The target is pyridoxamine 5'-phosphate oxidase from a Chloroflexota bacterium, possibly one domain of it.

Target sequence: MNVISTEAQKRLETEQNIWMGSVRPDGRPHLAPIWFVWEAGKIYVSTDPKSVKAHNIQSNPRVVMALESGLKPVICEGSAETVSAPWPEEIIAAFLKKYEWDITKEEQYNQLIAITPDRWLVW

Starting binder, the first baseline: SAKEEARRIAYEARREAHEEFQRLLEEAGGDEELRYRIRWAYDLTMHRIMNAYYEVIQEINALERAAQ

Predicted starting complex, target first:
């Protein structure tokens, strides 16, 4: 398990967007930006279950996550899985704190995905 | 409040984007590549709306801090 620097952890806590790379059922790549929180060593995202990323992880859970800066990259490879309700209170609170966004009040954005990093590339 | 109004505007914009997404999927039928492009465009549109909301919230927070 890779250890990431305090600076990288601060960036994961504070940066607004992360790029999520996923694999389409036919093996082609997909990339899209998304909001996220960093909690307990995992990246969490909330999305519409009909989204491309949600569809892709059903057939291949491998993802690549990258913060926006190409000058000081923070990149991880990991595995994505859907989080069953009821969702952990600390994750709900993290989204509320970071974005003032109550993920429990969503009609369509109602799939919570946890990404467990297994390899970091940080500069 | 200003934050409640910003949330309402963002909710309405997202609801409209979702409705258009559903209409486009219905029109695409079984065309899987078109459905992929529609889903991708929906994801990007929703993300753009959410970021616009976030910027408004950050501006409100900055104004409130300055008033202290």
């Amino acid at each position: 398990m890779n250890v990431i620097s305090t600076e990288a952890q601060k960036r994961l806590e504070t940066e607004q967007n992360i790029w999520m790379g996923s694999v389409r059922p036919d093996g082609r790549p997909h990339l899209a930006p998304i909001w996220f929180v960093w909690e307990a060593g995992k990246i969490y995202v909330s999305t519409d279950p009909k989204s491309v990323k949600a569809h892709n992880i059903q057939s291949n859970p491998r993802v690549v996550m990258a913060l926006e800066s190409g000058l000081k990259p923070v990149i991880c490879e990991g595995s994505a899985e859907t989080v069953s309700a009821p969702w952990p209170e600390e994750i709900i609170a993290a989204f509320l704190k970071k974005y003032e966004w109550d993920i429990t009040k969503e009609e369509q954005y109602n799939q919570l995905i946890a990404i467990t990093p297994d390899r970091w590339l940080v500069w | 409040s200003a934050k409640e109004e910003a949330r309402r505007i963002a909710y309405e914009a997202r609801r409209e984007a979702h409705e258009e997404f559903q209409r486009l999927l219905e029109e695409a039928g079984g065309d899987e590549e078109l459905r992929y492009r529609i889903r991708w465009a929906y994801d990007l549109t929703m993300h753009r709306i959410m970021n616009a909301y976030y910027e408004v919230i950050q501006e409100i927070n900055a104004l409130e801090r300055a008033a202290q």

Every structure and every outcome below is computed, not measured: the effects are read from predicted complexes, judged at the binding interface.

## Round 1: H18->R + N51->D

What happens if a histidine on the binder's first helix becomes a longer, charged arginine, while an asparagine on its second helix becomes an acid of nearly the same size?

Result: the pair is computed to be neutral, about level with the baseline, which stays as it was. Binder H18 packs on the target's Q108, and R18 does the same. N51 hydrogen-bonds to the target's Q16, N17 and W35, and D51 keeps all three partners. Probably the similar size and polarity of D51 let it stand in for N51.

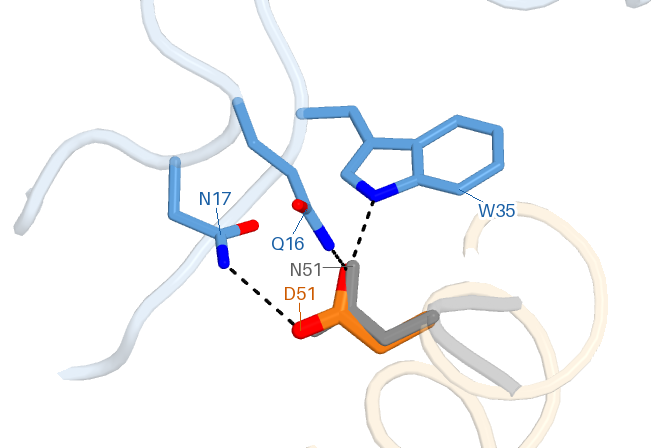
Close-up of N51->D, with the old side chain gray, the new one orange, and the target's Q16, N17 and W35 blue. Here and below, any dashes link polar atoms that lie close in one sampled model; a bond that most other predictions lack is treated as absent in the text.

## Round 2: E33->Y + R39->K

Both substitutions sit on the second helix. Can an acid give way to an aromatic ring, and an arginine to the other common basic residue?

Result: this design is expected to be a much weaker binder, and the baseline stays. In the baseline, E33 forms salt bridges with the target's R24 and R28, though the target's acidic D26 is also close. R39 hydrogen-bonds to the backbone of the target's K50 and packs on V52. The double variant yields no reliable predicted placement, so its new contacts can't be read. One inference is that losing the negative charge facing two arginines hurts, but the round doesn't separate the two changes.

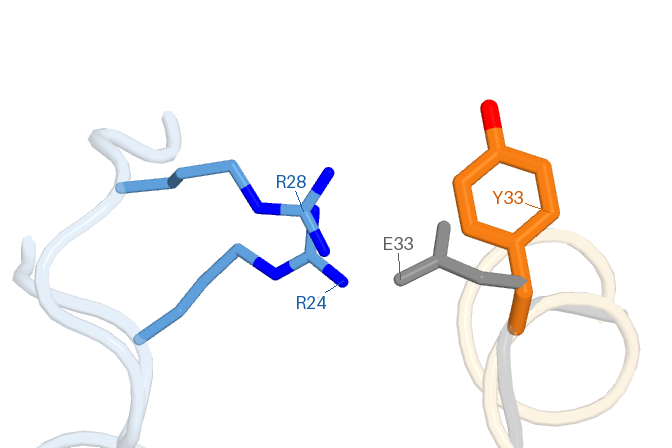
Close-up of E33->Y, the variant laid onto the earlier design's pose, with the target's R24 and R28.

## Round 3: R7->F + R39->E

What if two arginines lose their positive charge, one on the first helix becoming a greasy ring and one on the second becoming an acid?

Result: the pair is computed to be unfavorable, and the baseline stays. R7 only grazes the target's E100, and F7 has no lasting contact. At position 39, the hydrogen bond to K50's backbone and the packing on V52 shrink to a marginal touch. The larger visible loss is therefore at 39, where an acid probably can't replace what the long basic side chain does.

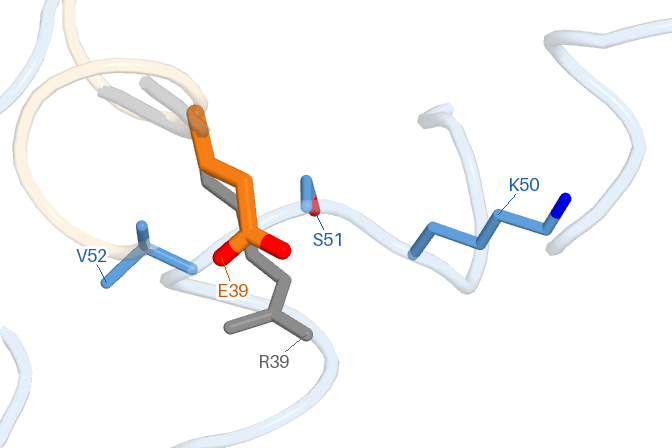
Close-up of R39->E, with the target's K50, S51 and V52.

## Round 4: L44->M + E55->Q

Does it matter if a second-helix leucine becomes a more flexible methionine, and a glutamate further along loses its charge?

Result: yes, this one is expected to be a weaker binder, so the baseline stays. Yet M44 packs on the target's P33 just as L44 does, and E55 has only a glancing contact with Q16 to lose. The visible losses lie elsewhere: binder W40 drops its hydrogen bond to L31's backbone, and N51 drops the one to N17. Why these substitutions would cause that, the contacts don't say.

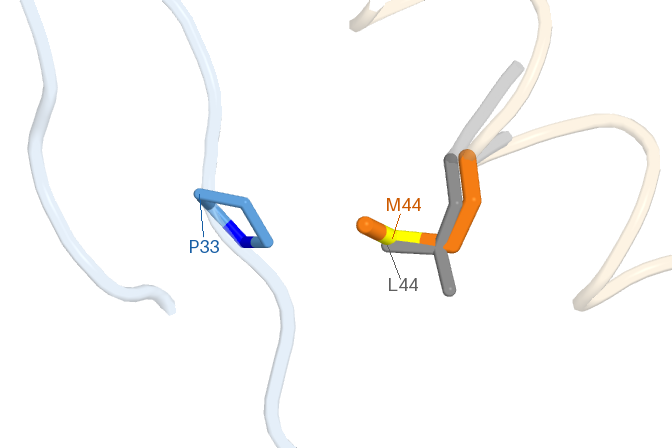
Close-up of L44->M, with the target's P33.

## Round 5: K3->S + N51->H

How does the binder fare with a small neutral serine for the lysine near the start of helix one, and an imidazole ring for the asparagine at 51?

Result: the combination is computed to be strongly unfavorable, and the baseline stays. K3 forms a salt bridge with the target's E100, whereas S3 has no steady contact. H51 packs on Q16 and W35 but keeps only the hydrogen bond to N17. Binder Y53 and I57 also let go of E100, and new hydrogen bonds from D43 to Y109 and from Y54 to K98's backbone don't make up for it. Losing the charge that pairs with E100 may be part of the cause, though H51 can't be cleared.

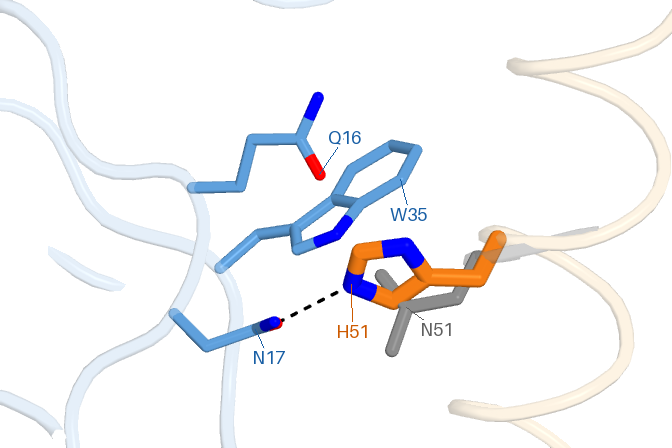
Close-up of N51->H, with the target's Q16, N17 and W35.

## Round 6: Y11->R + Y53->W

Now two tyrosines change: one on the first helix becomes a basic arginine, and one on the second becomes the larger tryptophan. What do they do together?

Result: the pair is computed to be favorable, and the design carrying both becomes the new baseline. Y11 merely brushes the target's E107, while R11 hydrogen-bonds to K105's backbone. Y53 gives up its hydrogen bond to E100's backbone, and W53 packs on the target's W35 and W101 instead. A broad ring among aromatic neighbors is a plausible gain, but the two substitutions share the credit.

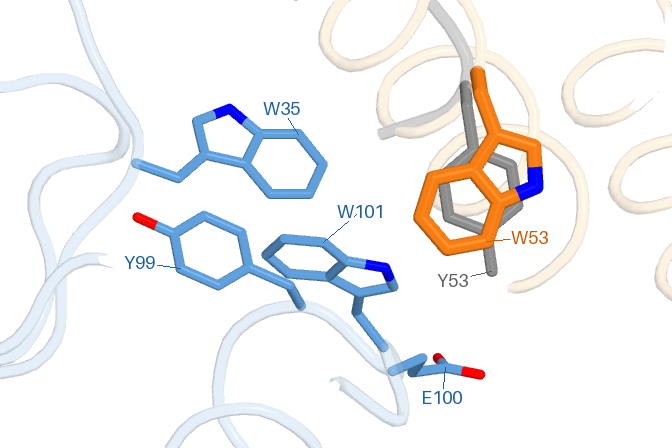
Close-up of Y53->W, with the target's W35, Y99, E100 and W101.

## Round 7: Y36->E + W40->Q

Two aromatic residues, one helical turn apart on helix two, are swapped for an acid and an amide. Can charge and polarity replace the rings?

Result: not according to the prediction, which expects a weaker binder; the baseline stays. Y36 packs on the target's R24, H30 and V52 and hydrogen-bonds to H30. E36 gains salt bridges with R24 and R28, but binder E33 loses its own to the same two arginines. Q40 still packs on H30 and adds contacts with R24 and V52. The likely reading is that the new acid takes over a charge pairing the binder already had, at the price of a ring.

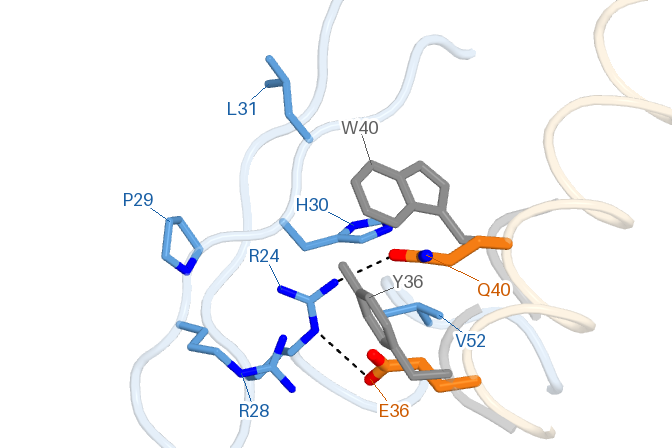
Close-up of Y36->E and W40->Q, with the target's R24, R28, P29, H30, L31 and V52.

## Round 8: Y54->W + N61->S

Can tyrosine 54, on the second helix, grow into tryptophan while asparagine 61, near that helix's end, shrinks to serine?

Result: the change is computed to be neutral, and the baseline stays. W54 still packs on the target's Q16, W35 and Y99 and now reaches E100, but loses the hydrogen bond to K98's backbone. N61's hydrogen bond to E100 fades to a slight touch in S61. Gains and losses seem roughly to offset each other.

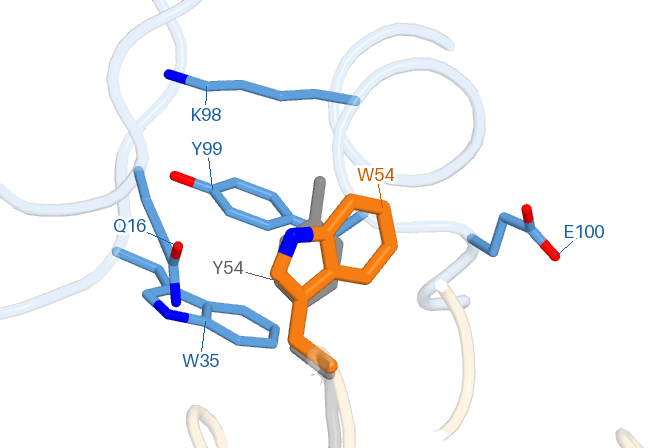
Close-up of Y54->W, with the target's Q16, W35, K98, Y99 and E100.

## Round 9: R7->P + R15->K

Both substitutions fall on the first helix. What does a proline do within it, and is lysine as good as arginine at 15?

Result: this design is expected to be a far weaker binder, and the baseline stays. R7 hydrogen-bonds to E100's backbone, and P7 touches nothing steadily. R15's salt bridge with the target's E107 dwindles to a faint contact in K15. Packing by binder F21, M46 and W53 is also lost in part. Proline tends to disrupt helices, which could explain such widespread damage, but K15 may contribute.

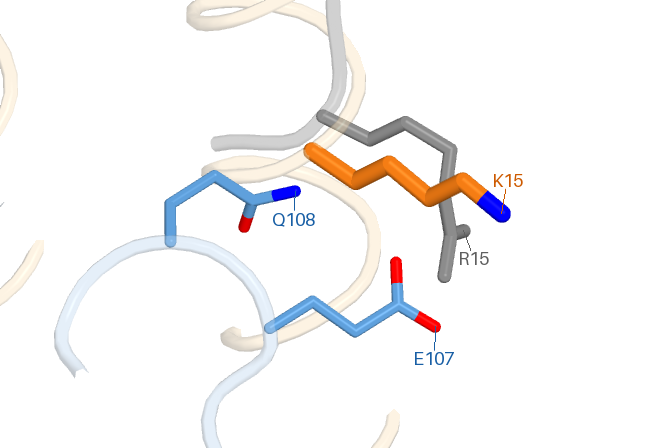
Close-up of R15->K, with the target's E107 and Q108.

## Round 10: D43->E + M50->W

On the second helix, an acid gets one carbon longer and a methionine becomes a tryptophan. Does more reach mean more binding?

Result: no clear change is predicted, so the baseline stays. D43 forms a salt bridge with the target's K53. E43 keeps it and adds contacts with H30, S51 and V52. W50 holds on to W35, W101 and Y109 and adds E106. Meanwhile, binder M46 loses Q108 and W53 loses W101, which may cancel the local gains.

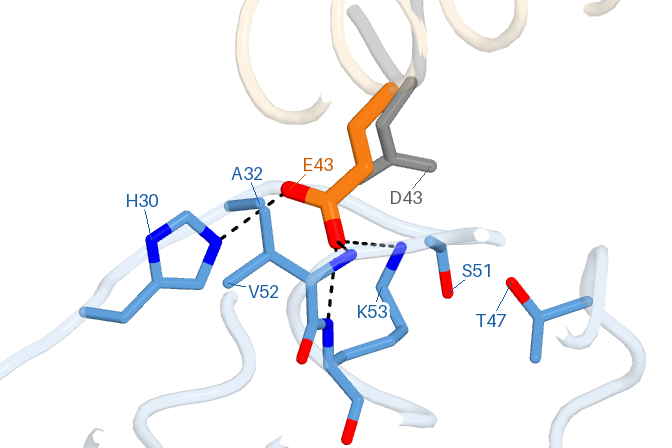
Close-up of D43->E, with the target's H30, A32, T47, S51, V52 and K53.

## Round 11: R11->Y + Y36->D

What if position 11 returns to its original tyrosine, and tyrosine 36 becomes a short acid?

Result: the pair is computed to be unfavorable, and the baseline stays. Y11 loses the hydrogen bond to K105's backbone and only skims E107. D36 keeps R24, now through a salt bridge, but loses H30 and V52, while binder E33 gives up its own bridge to R24. Here too, a second acid seems to compete for a charge already in use, though the change at 11 may share the blame.

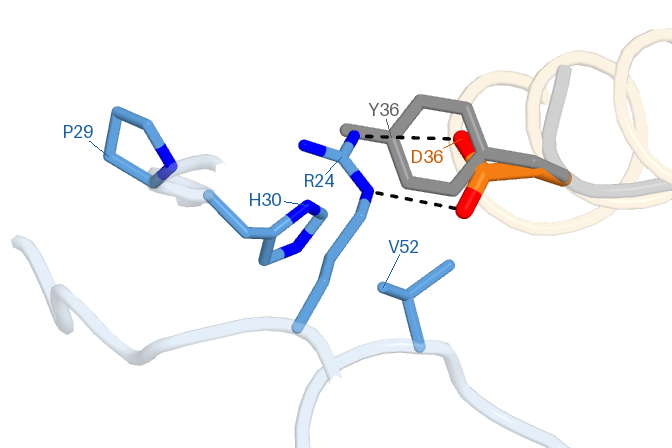
Close-up of Y36->D, with the target's R24, P29, H30 and V52.

## Round 12: D43->A + N61->D

One substitution on helix two removes a negative charge, and the other adds one. Does the position of the charge matter?

Result: the swap is expected to give a weaker binder, and the baseline stays. D43's salt bridge with K53 disappears, leaving A43 grazing Y109. N61's hydrogen bond to E100 is replaced by D61 sitting near that same acid. Both local changes look unfavorable on charge grounds: an attraction is lost and a likely repulsion gained.

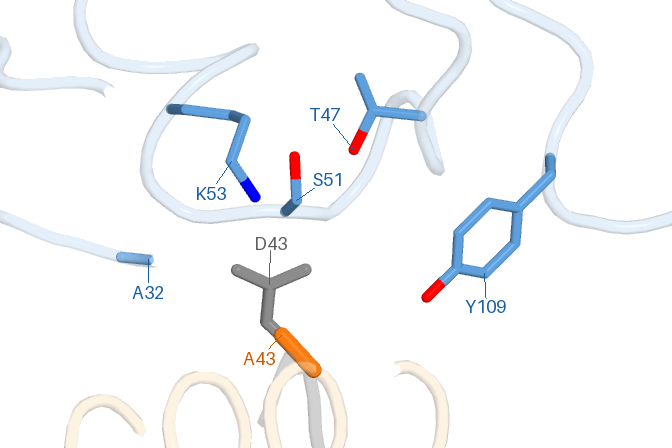
Close-up of D43->A, with the target's A32, T47, S51, K53 and Y109.

## Round 13: D43->E + H47->K

Glutamate returns at 43, this time beside a histidine-to-lysine change at 47. Does the new partner alter the picture?

Result: this pairing is computed to be unfavorable, and the baseline stays. E43 again keeps the salt bridge with K53 and hydrogen-bonds to H30. H47 hydrogen-bonds to the target's N17 and packs on P33, I34 and W35; K47 keeps all but W35. Binder Y36, L44 and N51 each lose a contact as well. Swapping an aromatic ring for a flexible charged chain beside W35 is a plausible cost.

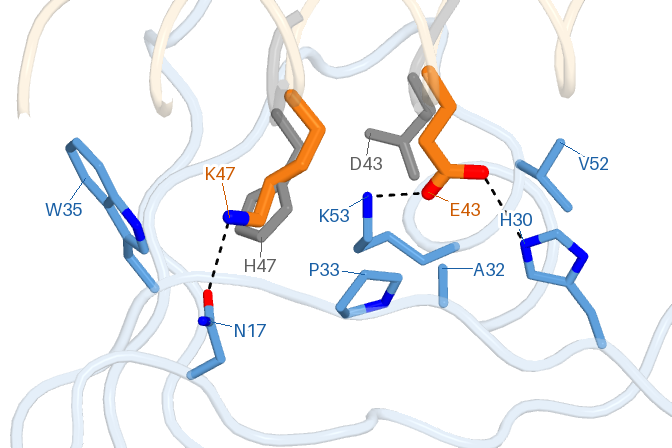
Close-up of D43->E and H47->K, with the target's N17, H30, A32, P33, W35, V52 and K53.

## Round 14: W40->H + D43->V

Can a smaller ring serve at 40, and a greasy side chain at 43?

Result: the prediction is a weaker binder, and the baseline stays. H40 packs on the target's H30 as W40 does. V43 packs on S51 but can't form the salt bridge with K53. Binder F21, Y36 and Y42 also lose packing. The missing charge at 43 is the clearest local loss, though the smaller ring at 40 may matter too.

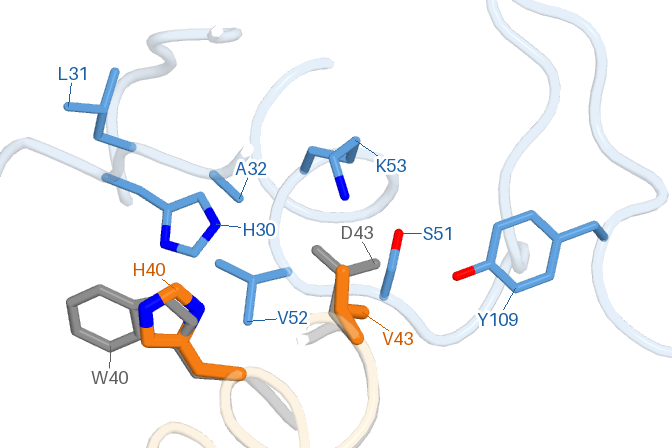
Close-up of W40->H and D43->V, with the target's H30, L31, A32, S51, V52, K53 and Y109.

## Round 15: N51->Q + I57->S

Asparagine 51 gains one carbon but keeps its amide, and isoleucine 57 becomes a small polar serine. Is either a serious change?

Result: together they are computed to be strongly unfavorable, and the baseline stays. That is surprising locally: Q51 keeps its hydrogen bonds to Q16, N17 and W35, and S57 gains one to E100, which I57 hardly meets. Losses appear elsewhere, with F21 leaving K50, M46 leaving Q108 and W53 leaving W101. The contacts don't explain the size of the drop.

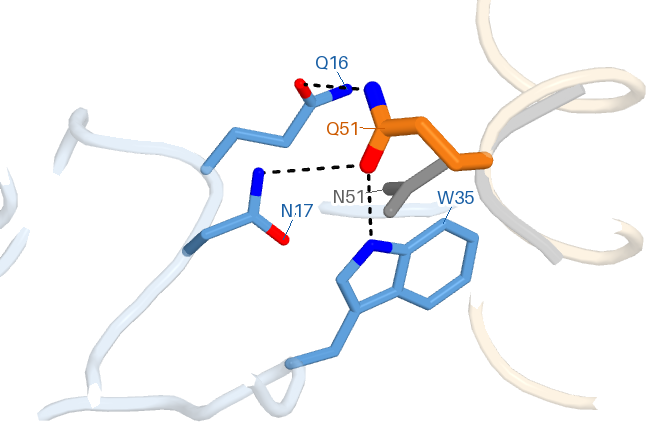
Close-up of N51->Q, with the target's Q16, N17 and W35.

## Round 16: R14->K + R39->K

Two arginines, one on each helix, become lysines. Is positive charge alone enough at these positions?

Result: the pair is computed to be favorable, and both substitutions enter the new baseline. K14 keeps the salt bridge with the target's E106. K39 loses the hydrogen bond to K50's backbone but packs on V52. Binder R11 now packs on E107, and N51 on W35. Preserved charge may explain why little is lost, but the contacts don't show clearly where the gain arises.

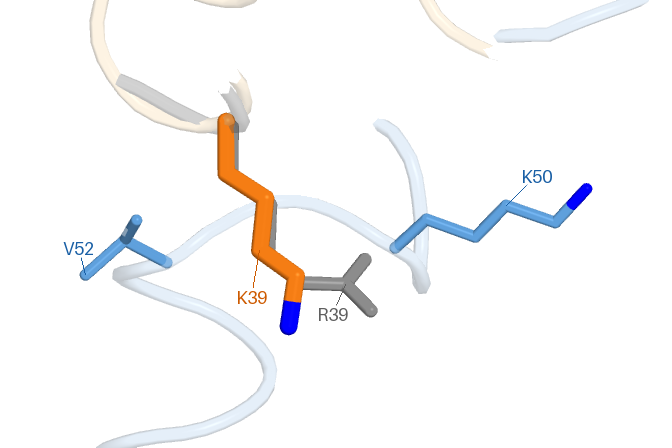
Close-up of R39->K, with the target's K50 and V52.

## Round 17: Y42->I + L44->Q

What if a tyrosine on helix two turns purely greasy, while a nearby leucine turns polar?

Result: the exchange is expected to make a weaker binder, and the baseline stays. Y42 packs on and hydrogen-bonds to the target's D48; I42 has no steady contact. L44's packing on P33 falls to a light touch in Q44. Each new side chain seems mismatched: isoleucine can't hydrogen-bond to an acid, and a polar amide suits proline less well.

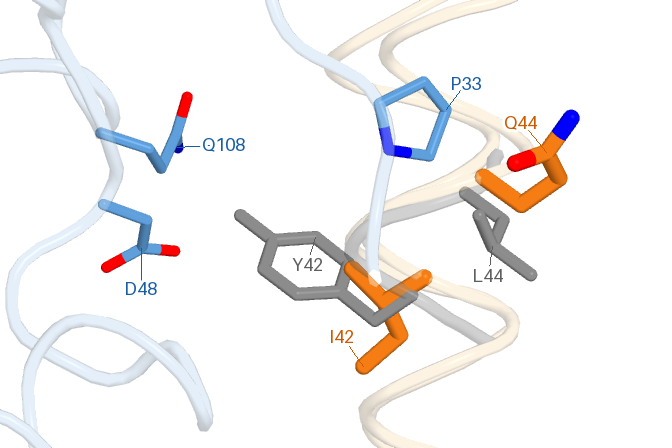
Close-up of Y42->I and L44->Q, with the target's P33, D48 and Q108.

## Round 18: K3->W + L44->F

Do large aromatic rings help at position 3 on the first helix and position 44 on the second?

Result: they are computed to be strongly unfavorable, and the baseline stays. K3's salt bridge with E100 is lost, and W3 finds no steady contact. F44 no longer packs on P33, and binder I57 also leaves E100. An uncharged ring can't replace lysine's pairing with an acid, and the extra bulk at 44 may not fit.

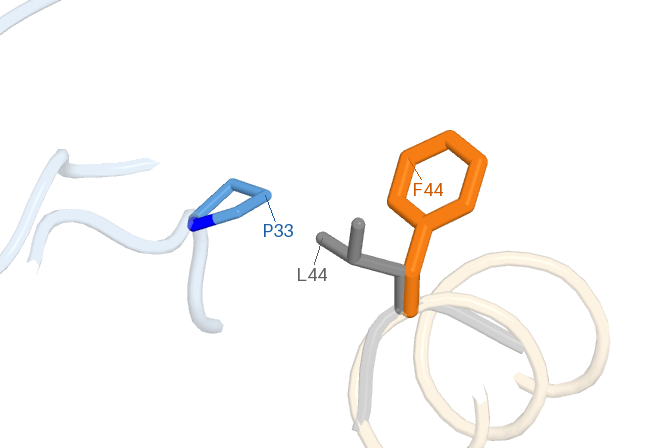
Close-up of L44->F, with the target's P33.

## The design that emerges

The best design overall is the baseline left by round 16. It carries Y11->R, R14->K, R39->K and Y53->W, and is expected to be a far stronger binder than the starting design.

Final sequence: SAKEEARRIAREAKREAHEEFQRLLEEAGGDEELRYRIKWAYDLTMHRIMNAWYEVIQEINALERAAQ

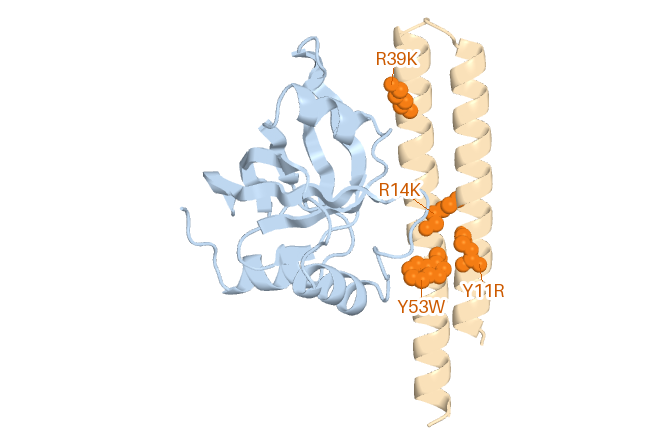
The whole final complex, with the target pale blue, the binder pale orange, and the side chains that differ from the start shown as orange spheres.

## What this target wants from a binder

The predictions favor a first helix that is positively charged where it meets the target's acids. K3 faces E100, K14 faces E106 and R15 faces E107. Both rounds that removed the lysine at 3 fared much worse, though each carried a second change. Proline at 7 is best avoided.

On the second helix, the pattern of charge reverses near the target's basic residues. An acid at 33 suits R24 and R28, and one at 43 suits K53. Alanine and valine at 43 both came in losing pairs, while glutamate kept the salt bridge with mixed outcomes. A further acid at 36 appears to compete with E33, so the tyrosine there looks preferable. Position 39 accepts lysine in the final design, but glutamate came with a loss.

The center favors aromatic and greasy side chains: W40 by H30, L44 on P33, H47 and M50 near W35, and W53 between W35 and W101. Methionine, glutamine and phenylalanine at 44 all came in losing rounds, so leucine is the safest choice. Tyrosine at 42 suits D48, and either tyrosine or tryptophan seems tolerable at 54.

Position 51 wants a compact polar residue: aspartate was neutral, while histidine and glutamine came with large losses. At 61, a neutral polar residue is the safer choice, since an acid sits close to E100. Most of these lessons rest on paired substitutions, so they are leanings, not proofs.